# Reading an Antibody Interface on a DUF721 Protein, Change by Change

## The site and the starting design

The target is a DUF721 domain-containing protein from a Saprospiraceae bacterium. Its binding site, mostly helical, sets a mixed chemical problem: greasy residues sit among acids and bases, so a binder must cover the first while matching the charges of the second.

Target: MIRKHNDQPLKEILQEWIKSRKMENRLNLSRIREVWSEEMGTSINQYTREMKIIRRKLFIAIDSAPLREELHLNRDKIRVRMNAALGEEYLEEVVVRG

The binder is an antibody Fv, with its heavy chain marked H: and its light chain L:, each numbered sequentially from its first residue.

Starting design: VH: QVQLVQSGAEVKKPGASVKVSCKASGYTFTDYPISWVRQAPGQGLEWMGVIFPGGDTTYAQKLQGRVTMTTDTSTSTAYMELRSLRSDDTAVYYCARTLMGATRVWGQGTTVTVSS VL: DIQMTQSPSSLSASVGDRVTITCRASEDIGFWLSWYQQKPGKAPKLLIYAADNLETGVPSRFSGSGSGTDFTLTISSLQPEDFATYYCQQGYKGPTFGQGTKLEIK

Structure prediction before any mutation:
Amino acid sequence: MIRKHNDQPLKEILQEWIKSRKMENRLNLSRIREVWSEEMGTSINQYTREMKIIRRKLFIAIDSAPLREELHLNRDKIRVRMNAALGEEYLEEVVVRG
Amino acid sequence: QVQLVQSGAEVKKPGASVKVSCKASGYTFTDYPISWVRQAPGQGLEWMGVIFPGGDTTYAQKLQGRVTMTTDTSTSTAYMELRSLRSDDTAVYYCARTLMGATRVWGQGTTVTVSS
Amino acid sequence: DIQMTQSPSSLSASVGDRVTITCRASEDIGFWLSWYQQKPGKAPKLLIYAADNLETGVPSRFSGSGSGTDFTLTISSLQPEDFATYYCQQGYKGPTFGQGTKLEIK
Repeated sequence: MIRKHNDQPLKEILQEWIKSRKMENRLNLSRIREVWSEEMGTSINQYTREMKIIRRKLFIAIDSAPLREELHLNRDKIRVRMNAALGEEYLEEVVVRG
Repeated sequence: QVQLVQSGAEVKKPGASVKVSCKASGYTFTDYPISWVRQAPGQGLEWMGVIFPGGDTTYAQKLQGRVTMTTDTSTSTAYMELRSLRSDDTAVYYCARTLMGATRVWGQGTTVTVSS
Repeated sequence: DIQMTQSPSSLSASVGDRVTITCRASEDIGFWLSWYQQKPGKAPKLLIYAADNLETGVPSRFSGSGSGTDFTLTISSLQPEDFATYYCQQGYKGPTFGQGTKLEIK
């Protein structure tokens, strides 16, 4: 059978790929939030306002300036630990912001 | 200069309560929680709990129900109250400023002696 | 609770010696380990945090290593002022301290 109609299947394949990527992002973020809550202790969790993943970068909003500085200095340790929890090298970078 | 200055030594009888103060200076009080750690004579360090400037607390399980930690942000002061004192509560009590699970700044310690 | 076991409980060493103190956690604590020095009558002093980060103002002869469950504090060339009791502490879940290691200098 010869394939002849690429415009409809291509649009549907692209939409499914986008949905799959969004689902992966949500699942990984959920796992990372769980690990963060468990591993960073009461101090860090109390100052953590928001976490999100954009293009394999973990963004963490921290409400304490001295804590932001220390987390920034240790961001590669955080990246390694979170990736270990995901079971793969998913995060490329950790970014700590105010 | 960053400092934590604690209230003076206390001598108490069993069943009484003690309230230790910890005055912070040299930094923005609301950027750090305050932990309390005690050390009985000849013994190691024992974590008691932590209080955040907004009033949230977490206590060591063995002390739950007997300890209350508070802050007064207008005076940059933390307080720890331990009730129903027993002889094995005799210790030096430290307040400490904690960051990233580590305790970088310690008060000078407050000796509490519980004896009949 | 996470138990922190230090080894040895005490040791004697000479000025100039290399000294190692170990700390074992009862479960994986990642890199959330700190080391403290305490001299008699004084509050503890932070030496190492996040397993291997040297605290500002601490001499470079002190170093930390390890991750997961096994951690080491090393003093590369012991000085007379280093006699003290050393404690490890996990900051992962409900902080707990090791029982301490007393270092005596001959």

Structures and outcomes alike are computed, not measured, so every verdict below is a prediction.

The greasy side of the site includes the target's M40, I44, P66, L67, L71 and I78. The charged side includes the acids E38, E39 and E70 and the bases K77 and R81. In the starting model the heavy chain covers Y47, P66 and Q46, while the light chain handles K77, R81, E39, M40 and I44. Each round changes the parent, the best design so far.

## CDR-H1 beside Y47 and P66

Round 1 is H:Y32L. With it in place, the binder appears to underperform the parent by a wide margin, as predicted. In the parent, H:Y32 lies against the target's P66, and its backbone hydrogen-bonds to Y47. With leucine, the model no longer settles on a reliable placement. Leucine is greasy but has no aromatic ring, and that is probably what is missed. The parent stays.

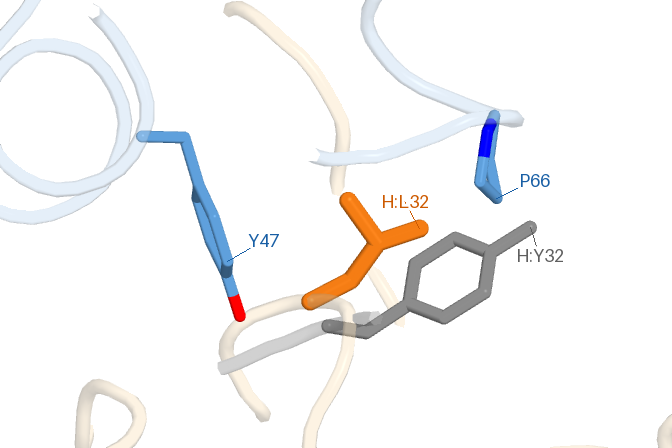
The change H:Y32L, with the old side chain in gray, the new one in orange and the target's Y47 and P66 in blue. In every panel, a dashed line is a polar contact in that particular model; the text counts only contacts that most of the models share.

Round 2 combines H:Y32F/H:T58S/L:Y92F. The way I see it, this trio is a non-event for predicted binding. H:F32 keeps its contact with P66, though the backbone bond to Y47 is gone. L:F92 still lies against E39, and H:S58 loses only a faint touch on T42. Both aromatic swaps remove a hydroxyl and keep the ring, so the hydroxyls are probably not essential, unless the three effects cancel. The parent stays.

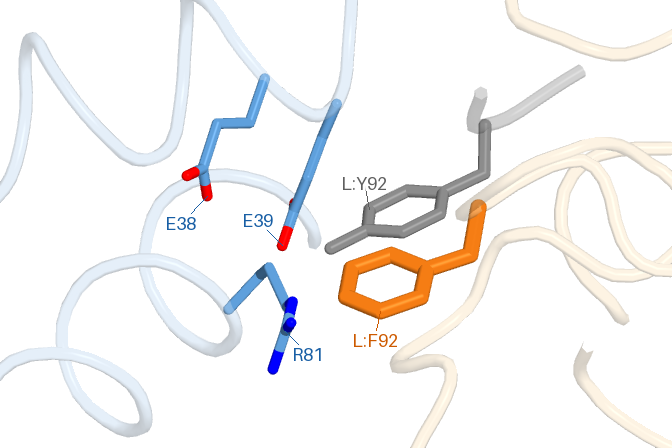
The change L:Y92F, near the target's E38, E39 and R81.

## The light chain over K77, and CDR-H2 near Q46

Round 3 is L:F31D/L:D52Q/L:Y92R. In our computational screen, the set is predicted to weaken binding severely. In the parent, L:F31 covers K77 and I78, L:D52 forms a salt bridge with K77, and L:Y92 rests on E39. The variant has no trustworthy pose. Replacing an aromatic ring with a small acid at L:31 is a plausible cause, but the blame can't be divided among three changes. The parent stays.

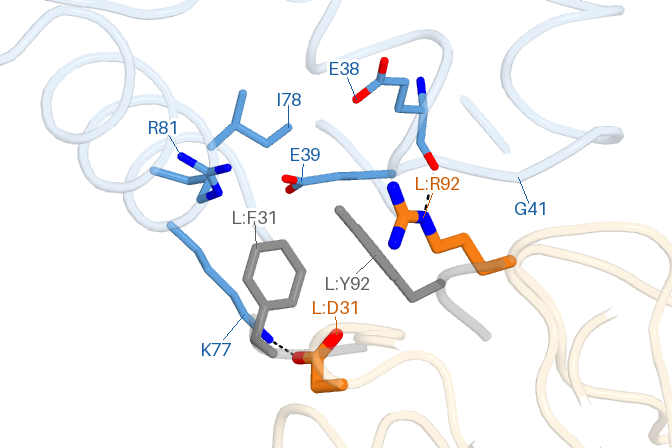
The changes L:Y92R and L:F31D, with the target's E38, E39, G41, K77, I78 and R81.

Round 4 is H:G54N. Owing to this change, the modelled complex stays much as before. H:G54 has no lasting contact with the target, and H:N54 does no more than graze Q46. So slight a touch probably adds little. The parent stays.

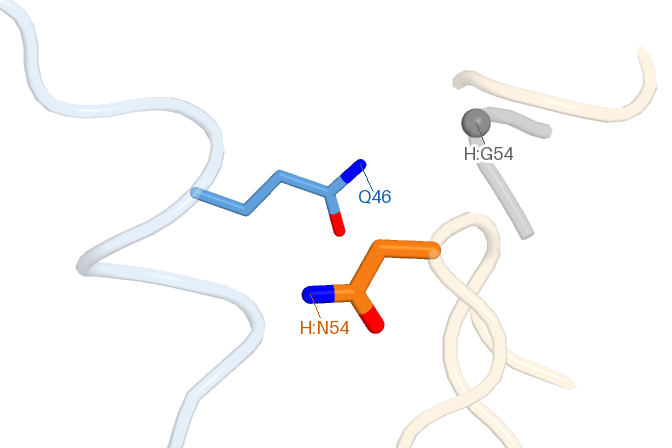
The change H:G54N, beside the target's Q46.

Round 5 is L:D52Q, now on its own. With it in place, predicted binding falls, plainly though less drastically than in round 3. Aspartate pairs its negative charge with the positive K77. Glutamine is polar but neutral, so it can't form that salt bridge, which likely explains the loss. The variant's pose is also unreliable. The parent stays.

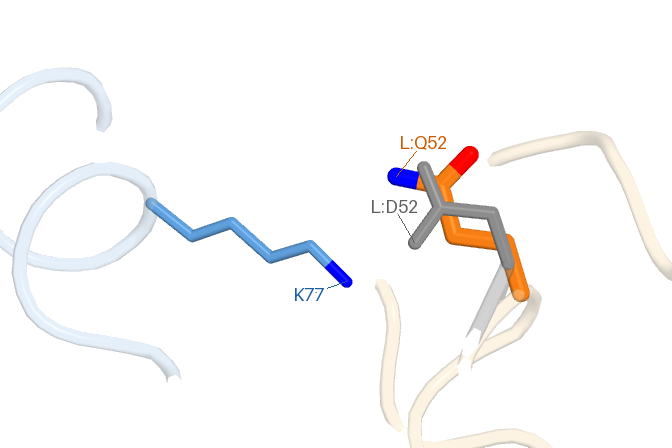
The change L:D52Q, facing the target's K77.

## CDR-H1 again, then CDR-L3

Round 6 is H:Y32V. For this variant, we'd expect binding to be far weaker than the parent's. Valine, like leucine in round 1, is greasy but ringless, and again the model finds no dependable placement against Y47 and P66. The shared lack of an aromatic ring is the likeliest reason. The parent stays.

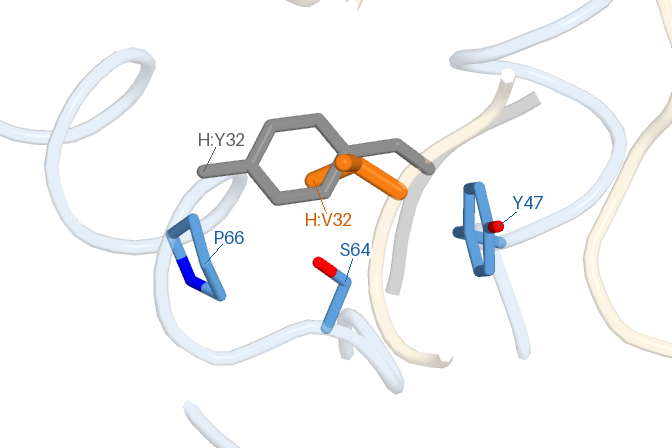
The change H:Y32V, near the target's Y47, S64 and P66.

Round 7 is H:D31A/L:Y92K. With both in place, the binder appears to outbind the parent, by prediction. H:A31 keeps its backbone bond to S64 and its contact with P66, but loses the backbone bond to Y47. L:K92 still lies along E39 and now forms a salt bridge with E38, hydrogen-bonding to that residue's backbone too. The two backbones also bond at T42, and L:F31 now reaches R81. A positive side chain beside two acids is a sensible source of the gain, though H:D31A may contribute. This pair becomes the new parent.

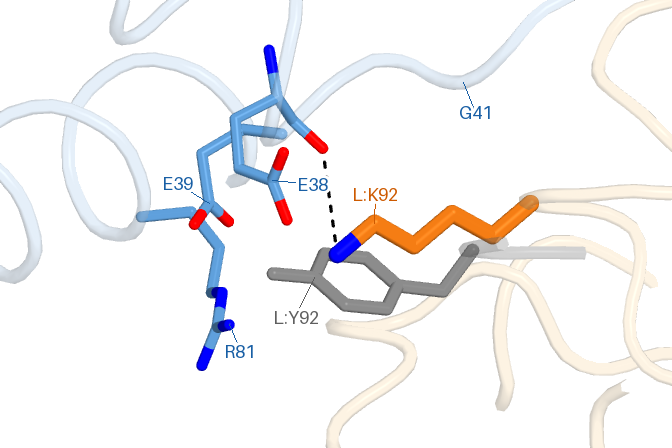
The change L:Y92K, among the target's E38, E39, G41 and R81.

## Light-chain loops around K77 and R81

Round 8 is L:G30D/L:D52N. The way I see it, this pair is a large loss for predicted binding. L:G30 only brushes R81, whereas L:D52 holds the salt bridge with K77. Asparagine, like glutamine in round 5, lacks the charge for that bridge, which probably hurts. The pose is lost, so the part played by L:D30 is unknown. The parent stays.

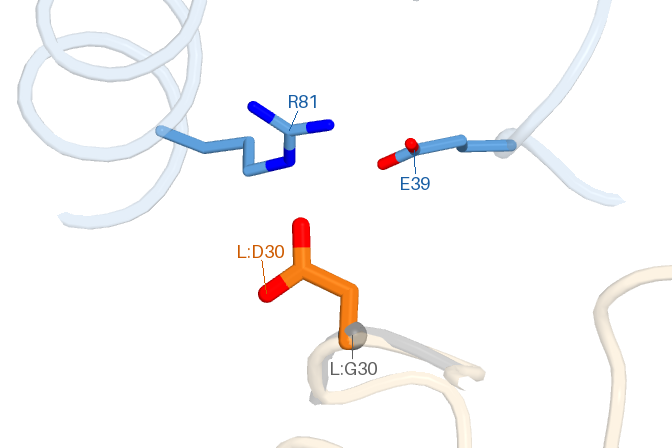
The change L:G30D, near the target's E39 and R81.

Round 9 is H:F52L/L:G30S. In our computational screen, the pair is predicted to weaken binding by a large margin. H:F52 lies over S43, Q46 and Y47, and L:G30 only skims R81. Leucine gives up the aromatic ring at the busier position, a reasonable suspect, but no reliable pose remains to separate the two. The parent stays.

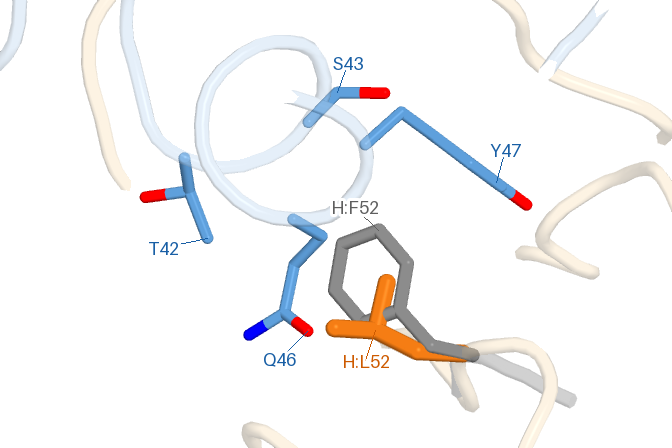
The change H:F52L, laid onto the earlier design's pose, with the target's T42, S43, Q46 and Y47.

Round 10 is H:T58S/L:D28E/L:D52R. Owing to these changes, the modelled complex weakens greatly. H:T58 merely skims T42. L:D28 pairs with R81, and glutamate would keep that negative charge. L:D52R instead puts a positive charge where K77 is already positive, so repulsion is the likeliest problem, though the three aren't tested apart here. The parent stays.

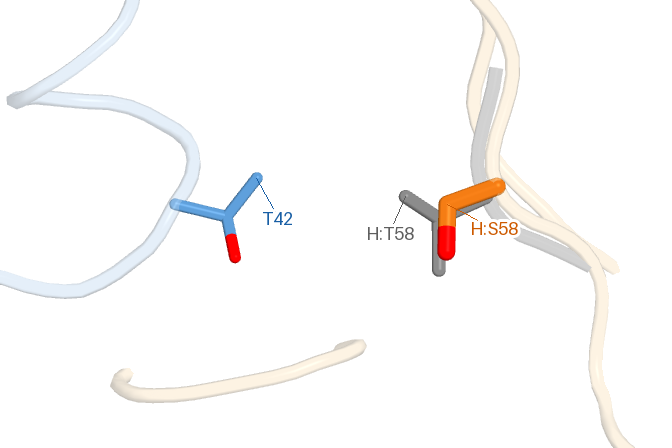
The change H:T58S, laid onto the earlier design's pose, beside the target's T42.

Round 11 is L:A50Y/L:D52Y. With both in place, predicted binding falls steeply. The backbone of L:A50 bonds to K77, next to the L:D52 salt bridge. Two tyrosines add bulk and remove the negative charge; either could explain the lost pose. The parent stays.

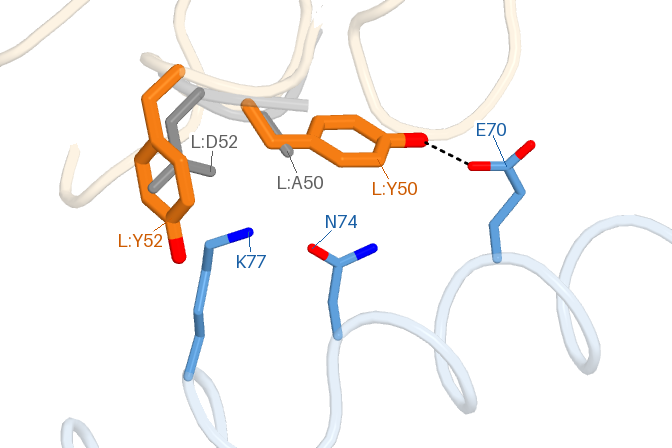
The changes L:A50Y and L:D52Y, with the target's E70, N74 and K77.

## T42, Q46 and the loops that meet them

Round 12 is H:D56N/L:K93D. For this variant, we'd expect binding to be on par with the parent's. H:D56 hydrogen-bonds to Q46, and H:N56 only grazes it. L:K93 hardly reaches T42, while L:D93 hydrogen-bonds to T42, including its backbone, and rests on G41. Elsewhere, L:F31 reaches N74 and L:W32 reaches L71, but the heavy chain loses contacts at S64, Y47 and E70, and L:D28 comes near the like-charged E39. Gains and losses probably offset each other. The parent stays.

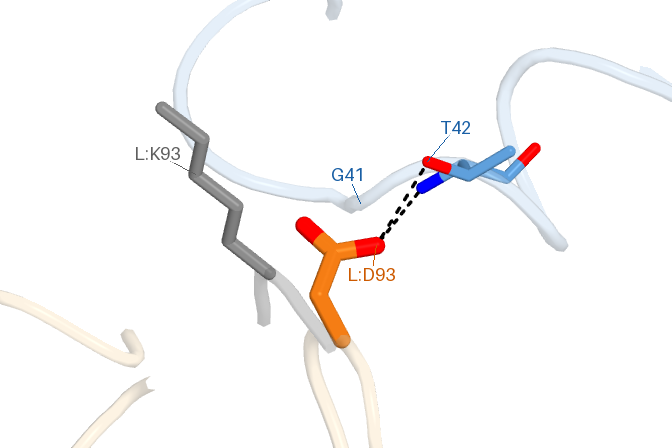
The change L:K93D, at the target's G41 and T42.

Round 13 is H:G54N/H:T58D/H:T103A. With all three in place, the binder appears to outbind the parent, by prediction. The contacts don't explain why: H:N54 grazes Q46, H:D58 touches T42 as faintly as threonine did, and position 103 meets nothing on the target before or after. H:G54N alone was level in round 4, on an earlier parent, so the credit stays unassigned. All three carry forward.

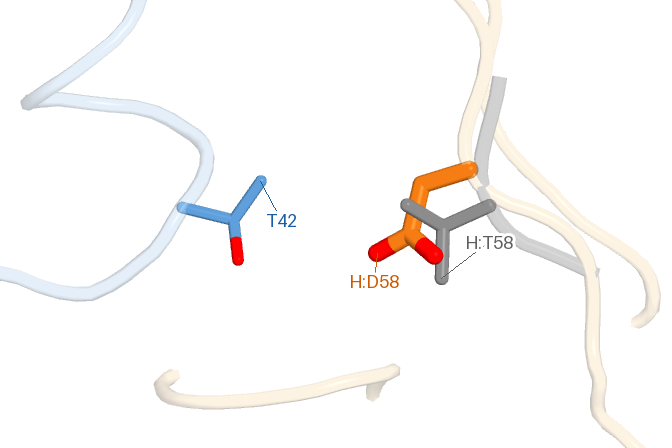
The change H:T58D, near the target's T42.

## CDR-L1 over M40 and I44

Round 14 is L:W32L. The way I see it, this single change is a gain for predicted binding. L:W32 covers M40 and I44 and hydrogen-bonds to the backbone of E39. Leucine gives up that bond but keeps both greasy contacts, so a smaller, wholly nonpolar side chain may suit this patch better. Nearby, L:F31 trades R81 for M40, and L:S67 picks up a hydrogen bond to R81. L:L32 joins the parent.

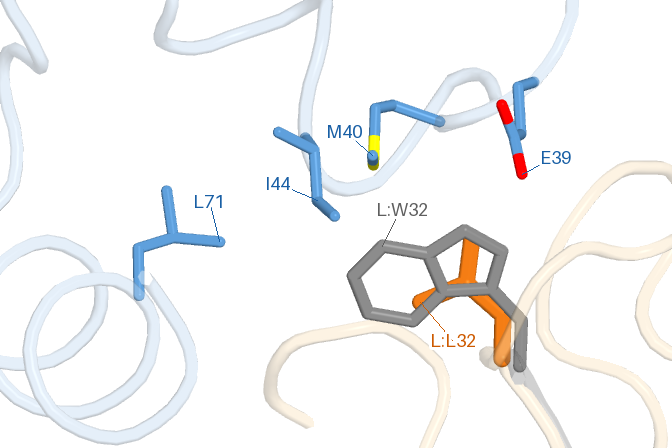
The change L:W32L, with the target's E39, M40, I44 and L71.

Round 15 is H:Y32R/L:L32V. In our computational screen, the pair is predicted to weaken binding severely. H:Y32 rests on P66, and L:L32 on M40 and I44. Arginine swaps an aromatic ring for a charged chain beside a greasy proline, a likely fault. Valine is also smaller than leucine, but with no reliable pose its share can't be judged. The parent stays.

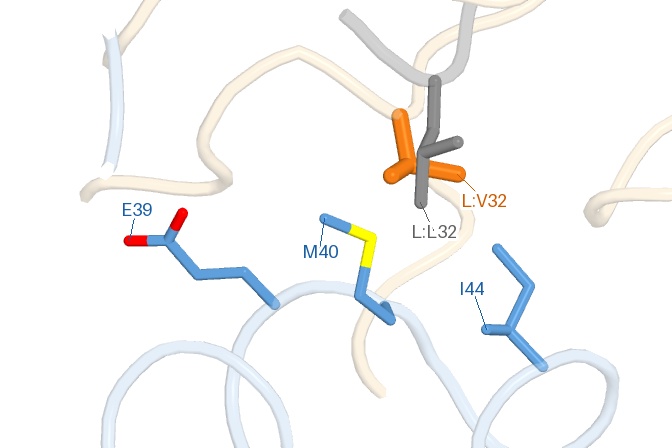
The change L:L32V, near the target's E39, M40 and I44.

## CDR-H2 along the T42–Q46 stretch

Round 16 is H:F52W/H:D56K/L:F31L. Owing to these changes, the modelled complex weakens greatly. The parent's H:F52 covers T42, S43 and Q46, H:D56 hydrogen-bonds to Q46, and L:F31 lies over M40, K77 and I78. All three are working positions and the pose is lost, so the contacts can't say which change matters most. The parent stays.

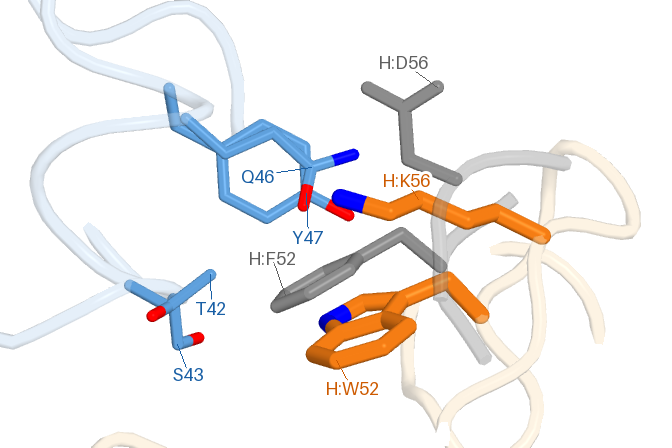
The changes H:F52W and H:D56K, with the target's T42, S43, Q46 and Y47.

Round 17 is H:F52L alone. With it in place, predicted binding falls, a plain loss. Leucine still touches S43 and Q46 but drops T42, and H:D56 loses its bond to Q46. A new backbone bond from H:A31 to Y47 and firmer contact between H:N54 and Q46 don't make up for it. Leucine probably covers less than the aromatic ring did. The parent stays.

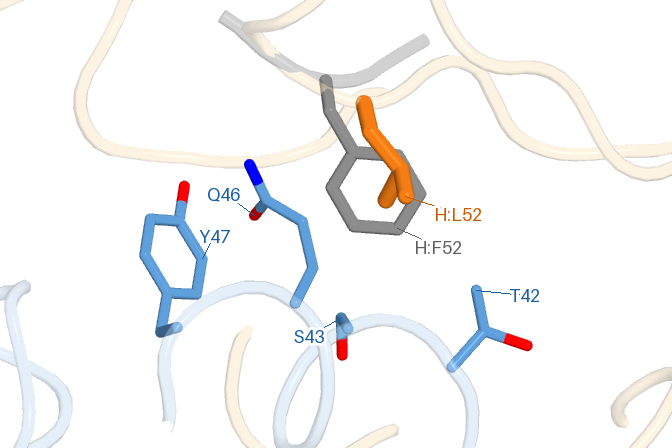
The change H:F52L, over the target's T42, S43, Q46 and Y47.

## CDR-L1 and CDR-L3 side by side

Round 18 is L:L32F/L:G91T. For this variant, we'd expect binding to be stronger than the parent's. L:F32 covers M40 and I44, as leucine did, while L:T91 loses a faint touch on M40 and S43. L:D28 is no longer crowded by E39, though L:K92 now sits near the like-charged R81. Phenylalanine's ring may suit the greasy patch, but the two changes aren't separated. Both carry forward.

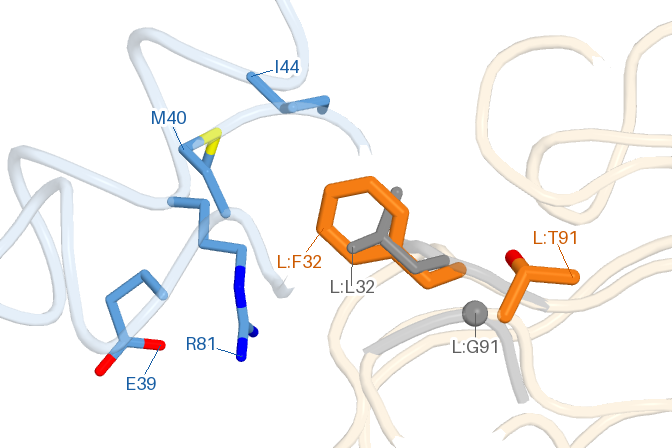
The changes L:L32F and L:G91T, near the target's E39, M40, I44 and R81.

The round 18 design is the overall best, predicted to be far better than the starting design, with a confident modelled interface. It carries H:D31A, H:G54N, H:T58D, H:T103A, L:W32F, L:G91T and L:Y92K.

Final design: VH: QVQLVQSGAEVKKPGASVKVSCKASGYTFTAYPISWVRQAPGQGLEWMGVIFPNGDTDYAQKLQGRVTMTTDTSTSTAYMELRSLRSDDTAVYYCARTLMGAARVWGQGTTVTVSS VL: DIQMTQSPSSLSASVGDRVTITCRASEDIGFFLSWYQQKPGKAPKLLIYAADNLETGVPSRFSGSGSGTDFTLTISSLQPEDFATYYCQQTKKGPTFGQGTKLEIK

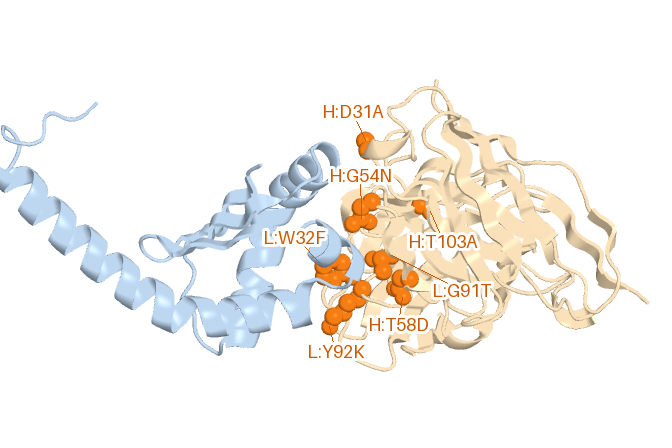
The whole final complex, with the target in pale blue, the binder in pale orange and the side chains that differ from the start as orange spheres.

## What this target wants from a binder

The predictions favor an aromatic ring at H:32, against P66: leucine and valine each fail badly alone, arginine fails in a pair, and phenylalanine holds level within a trio. They also favor phenylalanine at H:52, over S43 and Q46. Leucine is worse there by itself, and tryptophan is tried only in a losing set.

At L:52, keep the negative charge facing K77. Glutamine alone costs binding in the model, and asparagine, arginine and tyrosine all appear in losing combinations. Phenylalanine at L:31 is worth keeping too, though its replacements are never tested singly.

At L:32, over M40 and I44, the predictions favor a nonpolar side chain. Leucine beats tryptophan outright, and phenylalanine rises further alongside L:G91T. At L:92, lysine suits the acids E38 and E39, with some doubt because it arrives with H:D31A; arginine there appears only in a losing trio.

H:54 seems tolerant, while the benefit of the round 13 trio remains unexplained. Above all, the predictions advise against removing rings from the greasy contacts or the negative charge opposite K77.